The target is an SEC-C motif-containing protein from Actinomycetes.

Target sequence: MSQNTDNGLRCPCGTGETYGQCCGRFHAGSAAPTAEALMRSRYCAYALLARDPHRFGAYLHETWDPATRPALAELREPGPEWVRLQILGTTGGPFDDTATVEFVALYRDDDGARHRMHEHSRFRREGGPWLYIDGDVR

Starting nanobody, numbered sequentially along the chain: QVQLVESGGGLVQAGGSLRLSCAASGSTISSYRVGWYRQAPGKQRDFLAVITSRGNTYYADSVKGRFTISRDNAKNTAYLQMNSLKVEDTAVYYCAAGRPGFSIRLYWGQGTQVTVSS

A model of the two together, with the target as the first chain:
Amino acid sequence: MSQNTDNGLRCPCGTGETYGQCCGRFHAGSAAPTAEALMRSRYCAYALLARDPHRFGAYLHETWDPATRPALAELREPGPEWVRLQILGTTGGPFDDTATVEFVALYRDDDGARHRMHEHSRFRREGGPWLYIDGDVR
Amino acid sequence: QVQLVESGGGLVQAGGSLRLSCAASGSTISSYRVGWYRQAPGKQRDFLAVITSRGNTYYADSVKGRFTISRDNAKNTAYLQMNSLKVEDTAVYYCAAGRPGFSIRLYWGQGTQVTVSS
Repeated sequence: MSQNTDNGLRCPCGTGETYGQCCGRFHAGSAAPTAEALMRSRYCAYALLARDPHRFGAYLHETWDPATRPALAELREPGPEWVRLQILGTTGGPFDDTATVEFVALYRDDDGARHRMHEHSRFRREGGPWLYIDGDVR
Repeated sequence: QVQLVESGGGLVQAGGSLRLSCAASGSTISSYRVGWYRQAPGKQRDFLAVITSRGNTYYADSVKGRFTISRDNAKNTAYLQMNSLKVEDTAVYYCAAGRPGFSIRLYWGQGTQVTVSS
């Protein structure tokens, strides 16, 4: 009950929808229909990680390609404060089994200084839901 | 989990060259970005160069054209080729590696000293 405001708050991924009507659906078990939707839902899992590390760490692990993913315990460790996500572009259409998402994400470190992360992320599906593979980070 | 060991530092005359290595163990770093940094005494650690998992490279203006970052994923190793060295390049040089996917954790090496004499 302490997290009821999470469903009604603006989704951290920046779509303008509430969390419950946006990324919350995927955290609750619906499959993300596109790589972009998956990526946004993974960003939200990181942004909300401190609220429920077991749940959101598991979501990150389950949506990560087994060949590249970190250990579950690592995904549950505290991270920075994620502030904003901006999608710069995507590739991959409804009939493709691979896709990419390019984004910038702003975060704040423990000293309150703001930083940006820029990634060109790669995704695949293998007859099932989309999985994150890895990306080029600069 | 990932452990990084720099090597190749030492004493070199101005105008000379050195090649630094960053050998990784504990995990394969092929999906990681690898960066090089340096720190002179009393100064902040400065970014020098980064190579992404796909091989794209980016350089600080102070070293562009003189330094070249590369990687050999088969050897689980990254390199920094430093040419036309100057006395002001004297510093401890560090490599760092980071995962993609909103991970900001960097695994750092212990550093290797580079001293450029005039």

All structures and binding effects here are model predictions, and experiments might show something different.

## Candidate 1: R33Y, P100A, F102L

Three binder residues change together. In CDR1, R33 rests against the target's V137. In CDR3, P100 lies on target D134 and G135, while F102 sits among target M39, Y43, Y46, W82, F103 and A105.

Computed binding goes up, and this candidate becomes the baseline. Y33 keeps the contact with V137, A100 stays on G135, and L102 still meets the aromatic residues, though it no longer reaches M39 or A105. Binder R54 also gains a salt bridge to target D134. Smaller side chains may help CDR3 settle, but no single mutation can take the credit.

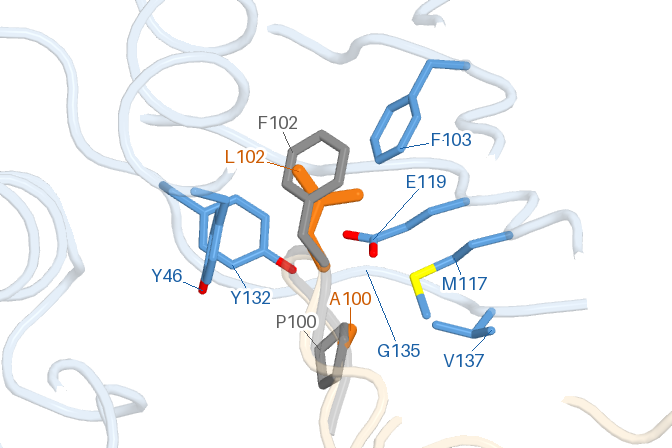
F102L and P100A near target Y46, F103 and G135, with old side chains in gray, new ones in orange and target residues in blue. Dashes in these pictures mark polar contacts in a single prediction; the text counts only contacts that most of the models share.

## Candidate 2: R105F

Binder R105, in CDR3, forms a salt bridge with target E77. The mutation trades its charge for an aromatic ring.

Computed binding goes down. F105 finds no lasting partner, probably because phenylalanine has little to offer a carboxylate. Contacts shift in CDR2 as well: binder T52 and N56 lose their hydrogen bonds to target D136, while Y58 leaves target R138 and bonds to D136 instead.

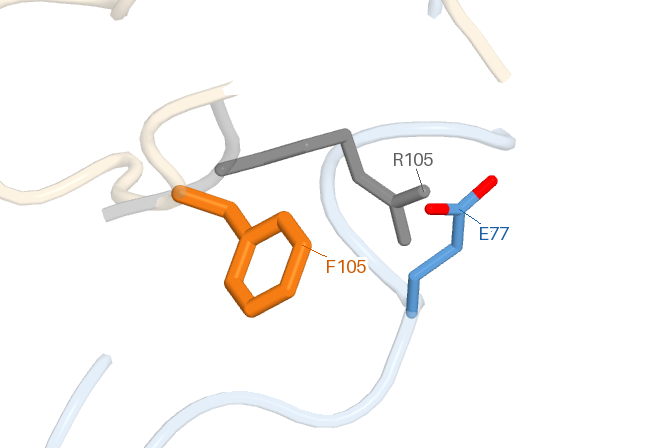
R105F beside target E77.

## Candidate 3: S53A, N56Y, Y58M

These mutations all fall in CDR2. Binder S53 grazes target D134 and G135, N56 hydrogen-bonds to D136, and Y58 leans on R138.

The combination sends computed binding down. Y56 lies against D136 without the hydrogen bond, M58 still touches R138, and A53 has no consistent contact. This acidic stretch may prefer polar bonds to packing alone, although the effects cannot be separated.

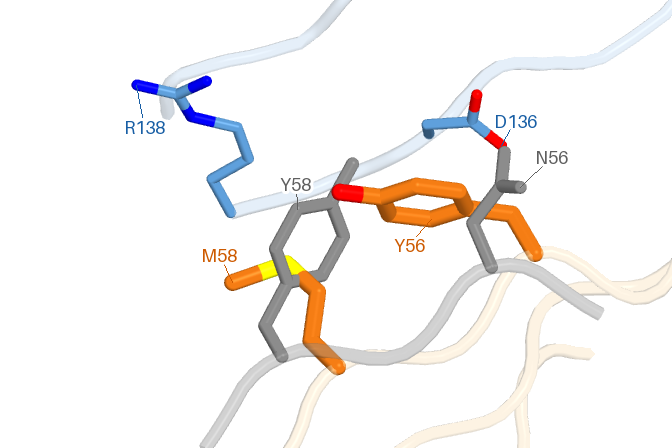
N56Y and Y58M with target D136 and R138.

## Candidate 4: R99N

In CDR3, binder R99 lies against target P70 and makes a salt bridge with E74. Asparagine is also polar, but shorter and neutral.

Computed binding goes down sharply, and the nanobody can no longer be placed reliably on the target. Asparagine likely lacks both the reach and the charge to do arginine's job.

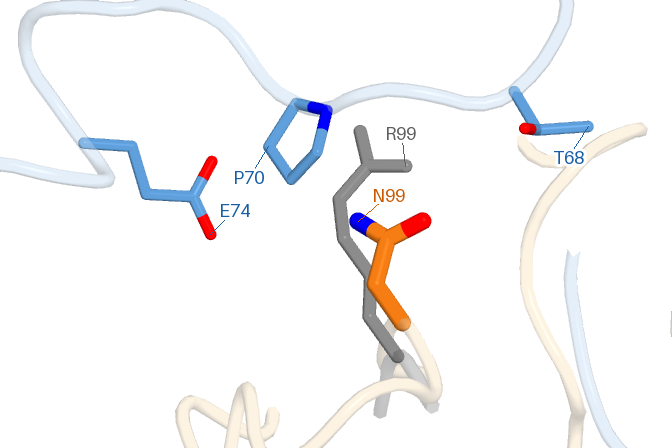
R99N near target T68, P70 and E74.

## Candidate 5: S31T

Binder S31, in CDR1, has no regular contact with the target. Threonine keeps its hydroxyl and adds a methyl group.

Computed binding is essentially unchanged, and the baseline keeps serine. T31 just brushes target A67 and T68, apparently too lightly to matter.

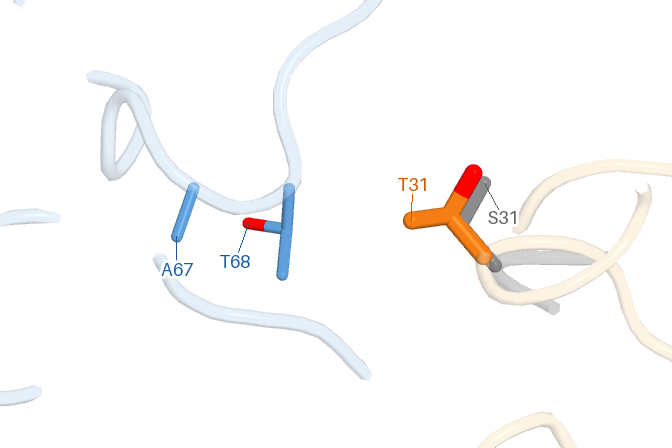
S31T next to target A67 and T68.

## Candidate 6: R54D, I104L, Y107H

Binder R54, in CDR2, pairs with target D134 while lying against the like-charged R122. In CDR3, I104 nestles against the target's P80, W82 and Y107, and the binder's own Y107 skims target E74.

Together these mutations take computed binding far down, leaving no trustworthy arrangement from which to read contacts. Aspartate at 54 could repel D134, and leucine could fit differently at 104, but this candidate cannot assign the blame.

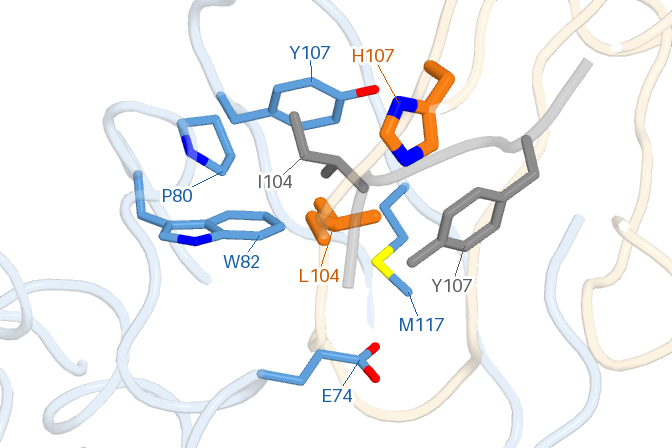
Binder mutations I104L and Y107H with target E74, P80, W82, Y107 and M117.

## Candidate 7: R99W

This time a bulky aromatic replaces binder R99, the partner of target P70 and E74.

Computed binding goes down steeply, and the position of the nanobody becomes uncertain. Since neither a small polar residue nor a large ring substitutes for arginine, the position seems to call for positive charge on a long, flexible arm.

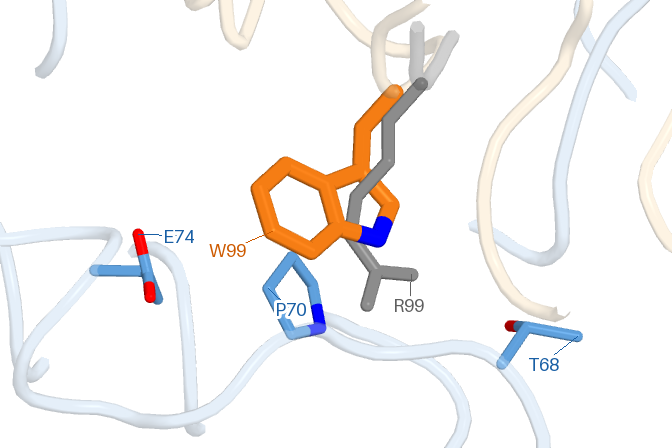
R99W near target T68, P70 and E74.

## Candidate 8: S103R

Binder S103 sits in the middle of CDR3 and makes only glancing contact with target M117. Arginine adds length and a positive charge.

Computed binding goes up, and S103R joins the baseline. R103 rests against target W64 and P70 and forms a salt bridge with E74. The gain plausibly draws on the whole side chain, with its long stem covering nonpolar surface and its tip pairing with the acid.

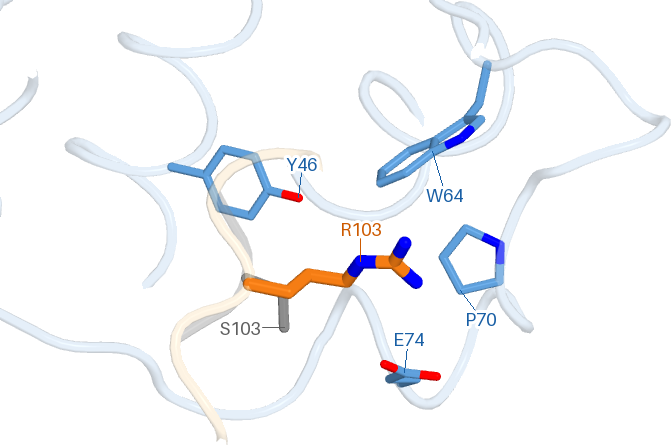
S103R among target Y46, W64, P70 and E74.

## Candidate 9: I104Y

In the new baseline, binder I104 fits against a hydrophobic patch formed by target P80, W82, Y107 and M117. Tyrosine brings a larger, flatter side chain with a polar tip.

Computed binding goes down by a wide margin, with no dependable model of the complex. The ring may simply be too large for the space.

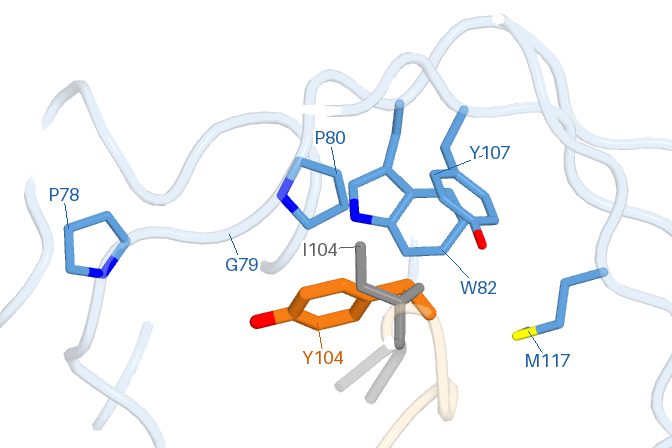
I104Y with target P80, W82, Y107 and M117.

## Candidate 10: I104L

Leucine has the same atoms as isoleucine, branched one carbon farther out. Here it replaces binder I104 against target P80, W82, Y107 and M117.

Computed binding goes a long way down. Yet L104 touches the same residues, and binder R105 even regains its salt bridge to target E77, so the contacts do not explain the loss. Alongside I104Y, the result suggests that exact shape matters here. I104L may also account for much of the drop in candidate 6.

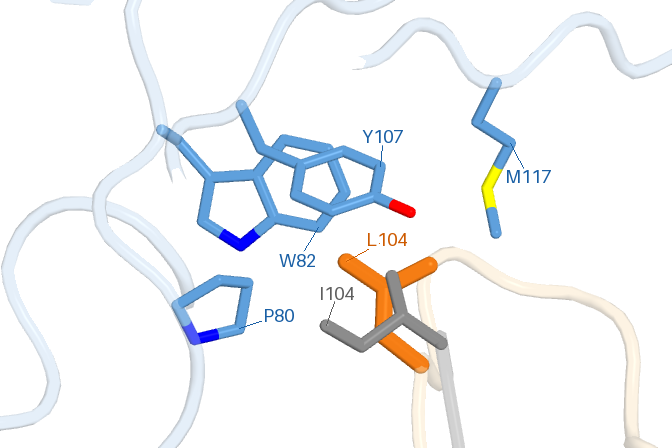
I104L against target P80, W82, Y107 and M117.

## Candidate 11: A100Y, L102V, R103I

Within CDR3, binder A100 lies on target G135, and L102 contacts target Y43, Y46, W82 and F103. Binder R103 touches target W64 and P70 and pairs with E74.

Computed binding goes down heavily, and no clear binding mode emerges. Crowding at 100, shorter reach at 102 and the missing charge at 103 are all possible causes.

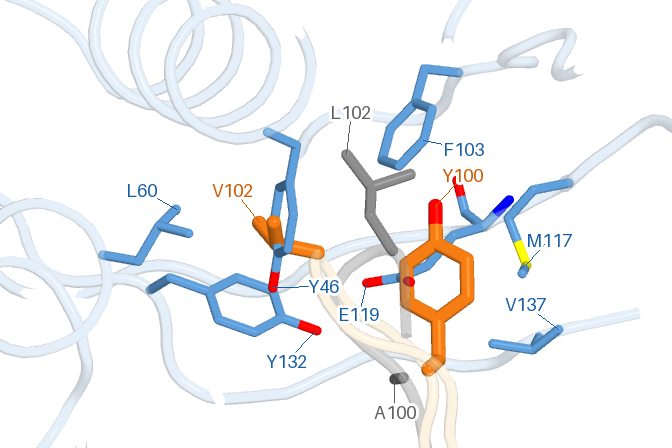
L102V and A100Y laid onto the baseline's pose, near target Y46, F103, E119 and Y132.

## Candidate 12: N56E, Y58V, A100Q

Binder N56 and Y58 both hydrogen-bond to target D136 in this baseline, and Y58 also rests on R138. Over in CDR3, A100 sits against target G135.

With these mutations, computed binding goes far down and the predicted placement is unreliable. Glutamate may repel D136, valine cannot supply tyrosine's hydrogen bond, and glutamine may be too large at 100. Their individual shares are unknown.

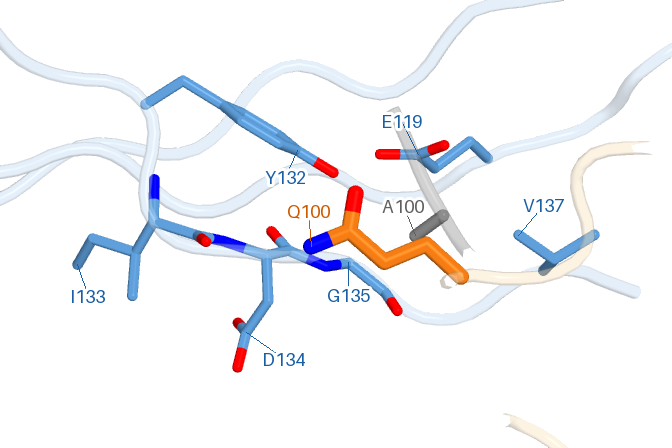
A100Q laid onto the baseline's pose, near target E119, Y132, D134 and G135.

## Candidate 13: Y33V, N56L, L102F

Binder Y33 covers target V137, N56 bonds to target D136, and L102 occupies the aromatic pocket of target Y43, Y46, W82 and F103. L102F restores the starting residue.

Computed binding goes down sharply, and the complex is too uncertain to inspect. Phenylalanine fits this pocket in the starting design, so suspicion also falls on the smaller side chain at 33 and the loss of a polar group at 56.

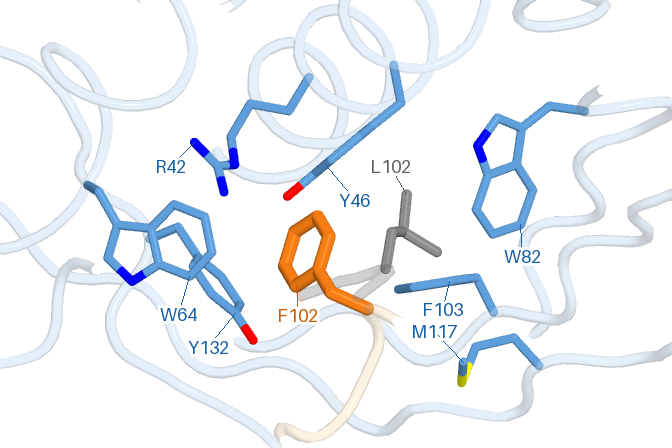
L102F laid onto the baseline's pose, among target Y46, W64, W82 and F103.

## Candidate 14: R99N

R99N returns in a different setting. Binder R99 still forms a salt bridge with target E74, but now shares that partner with R103.

Once again computed binding goes far down, without a convincing placement on the target. R103 evidently does not make R99 dispensable. The arginine at 99 may contribute through its charge, by supporting the loop's shape, or both.

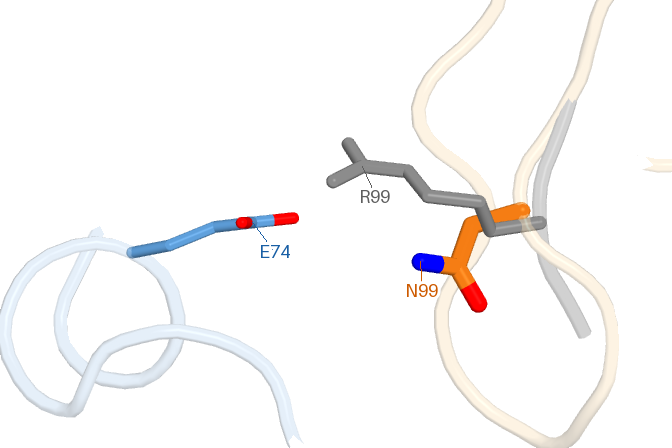
R99N laid onto the baseline's pose, beside target E74.

## Candidate 15: T52S

Binder T52, in CDR2, touches target D136 and hydrogen-bonds to it. Serine keeps the hydroxyl and drops the methyl group.

Computed binding goes up, so T52S enters the baseline. S52 preserves both interactions, and binder N56 now sits snugly against D136 too. Removing the methyl may let the loop close in around the aspartate.

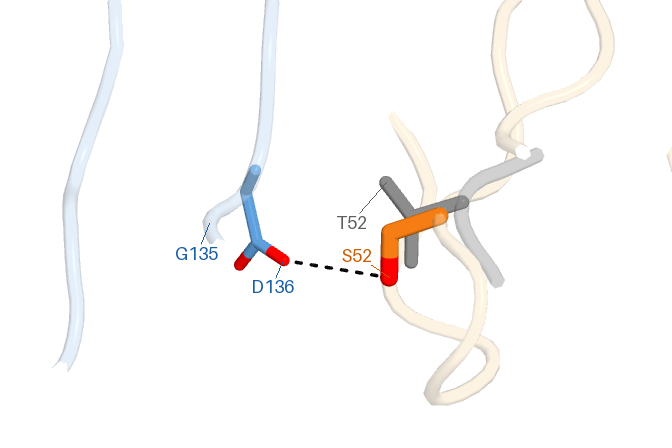
T52S with target G135 and D136.

## Candidate 16: R54F

Binder R54 has mixed surroundings, with a salt bridge to target D134 and the positive charge of target R122 close by. Phenylalanine removes both the attraction and the repulsion.

Computed binding goes down, and the baseline keeps arginine. F54 spreads across target R122, D134, G135 and D136. Binder S53 gains a hydrogen bond to D134, and R99 gains one to the backbone of target T68. The salt bridge appears to be worth more than these additions.

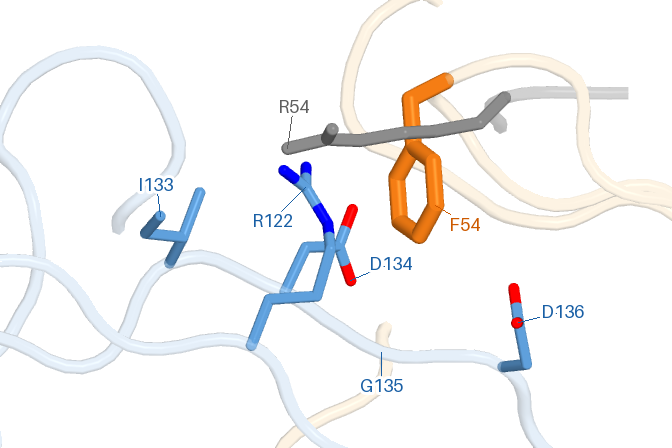
R54F with target R122, D134, G135 and D136.

## What this target wants from a binder

The best design is candidate 15, which carries R33Y, T52S, P100A, F102L and S103R. Its computed binding is far above that of the start, and its interface is predicted with confidence.

Final sequence: QVQLVESGGGLVQAGGSLRLSCAASGSTISSYYVGWYRQAPGKQRDFLAVISSRGNTYYADSVKGRFTISRDNAKNTAYLQMNSLKVEDTAVYYCAAGRAGLRIRLYWGQGTQVTVSS

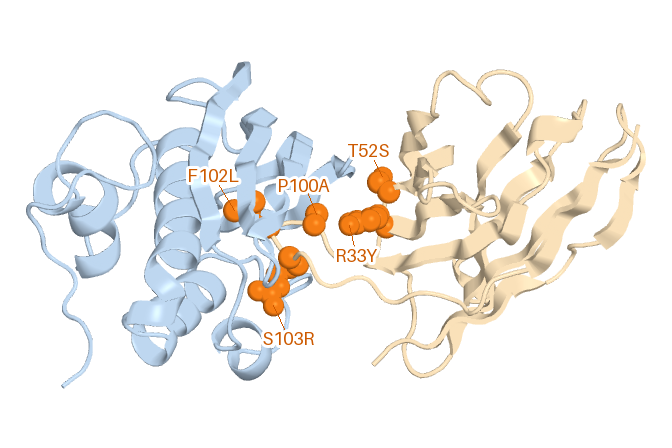
The whole final complex, with the target in pale blue, the binder in pale orange and side chains that differ from the start as orange spheres.

The predictions favor a CDR3 with a compact, precisely shaped hydrophobic center. Binder A100 lies on target G135, and the backbone of G101 hydrogen-bonds to target Y46, E119 and Y132. L102 fills the aromatic pocket, while I104 meets target P80, W82 and Y107. The case for isoleucine at 104 is the clearest, since positions 100 and 102 change only alongside others.

Around that center, the predictions favor arginines at binder positions 99 and 103. In the final model, R103 holds target E74 through a salt bridge and a hydrogen bond to its backbone, and touches Y46, W64 and L75. R99 rests on target P70.

In CDR2, the preference is for small hydrogen-bonding side chains, S52 and N56, facing target D136, with R54 pairing with D134. Binder Y33 and Y58 cover target V137 and R138, though neither is tested alone.

The changes to avoid, by these predictions, are removing the arginines at 54, 99 or 105 and reshaping I104, even to leucine. Bulk at 100 and hydrophobic or acidic residues at 56 also look unfavorable, on the weaker evidence of combined mutations.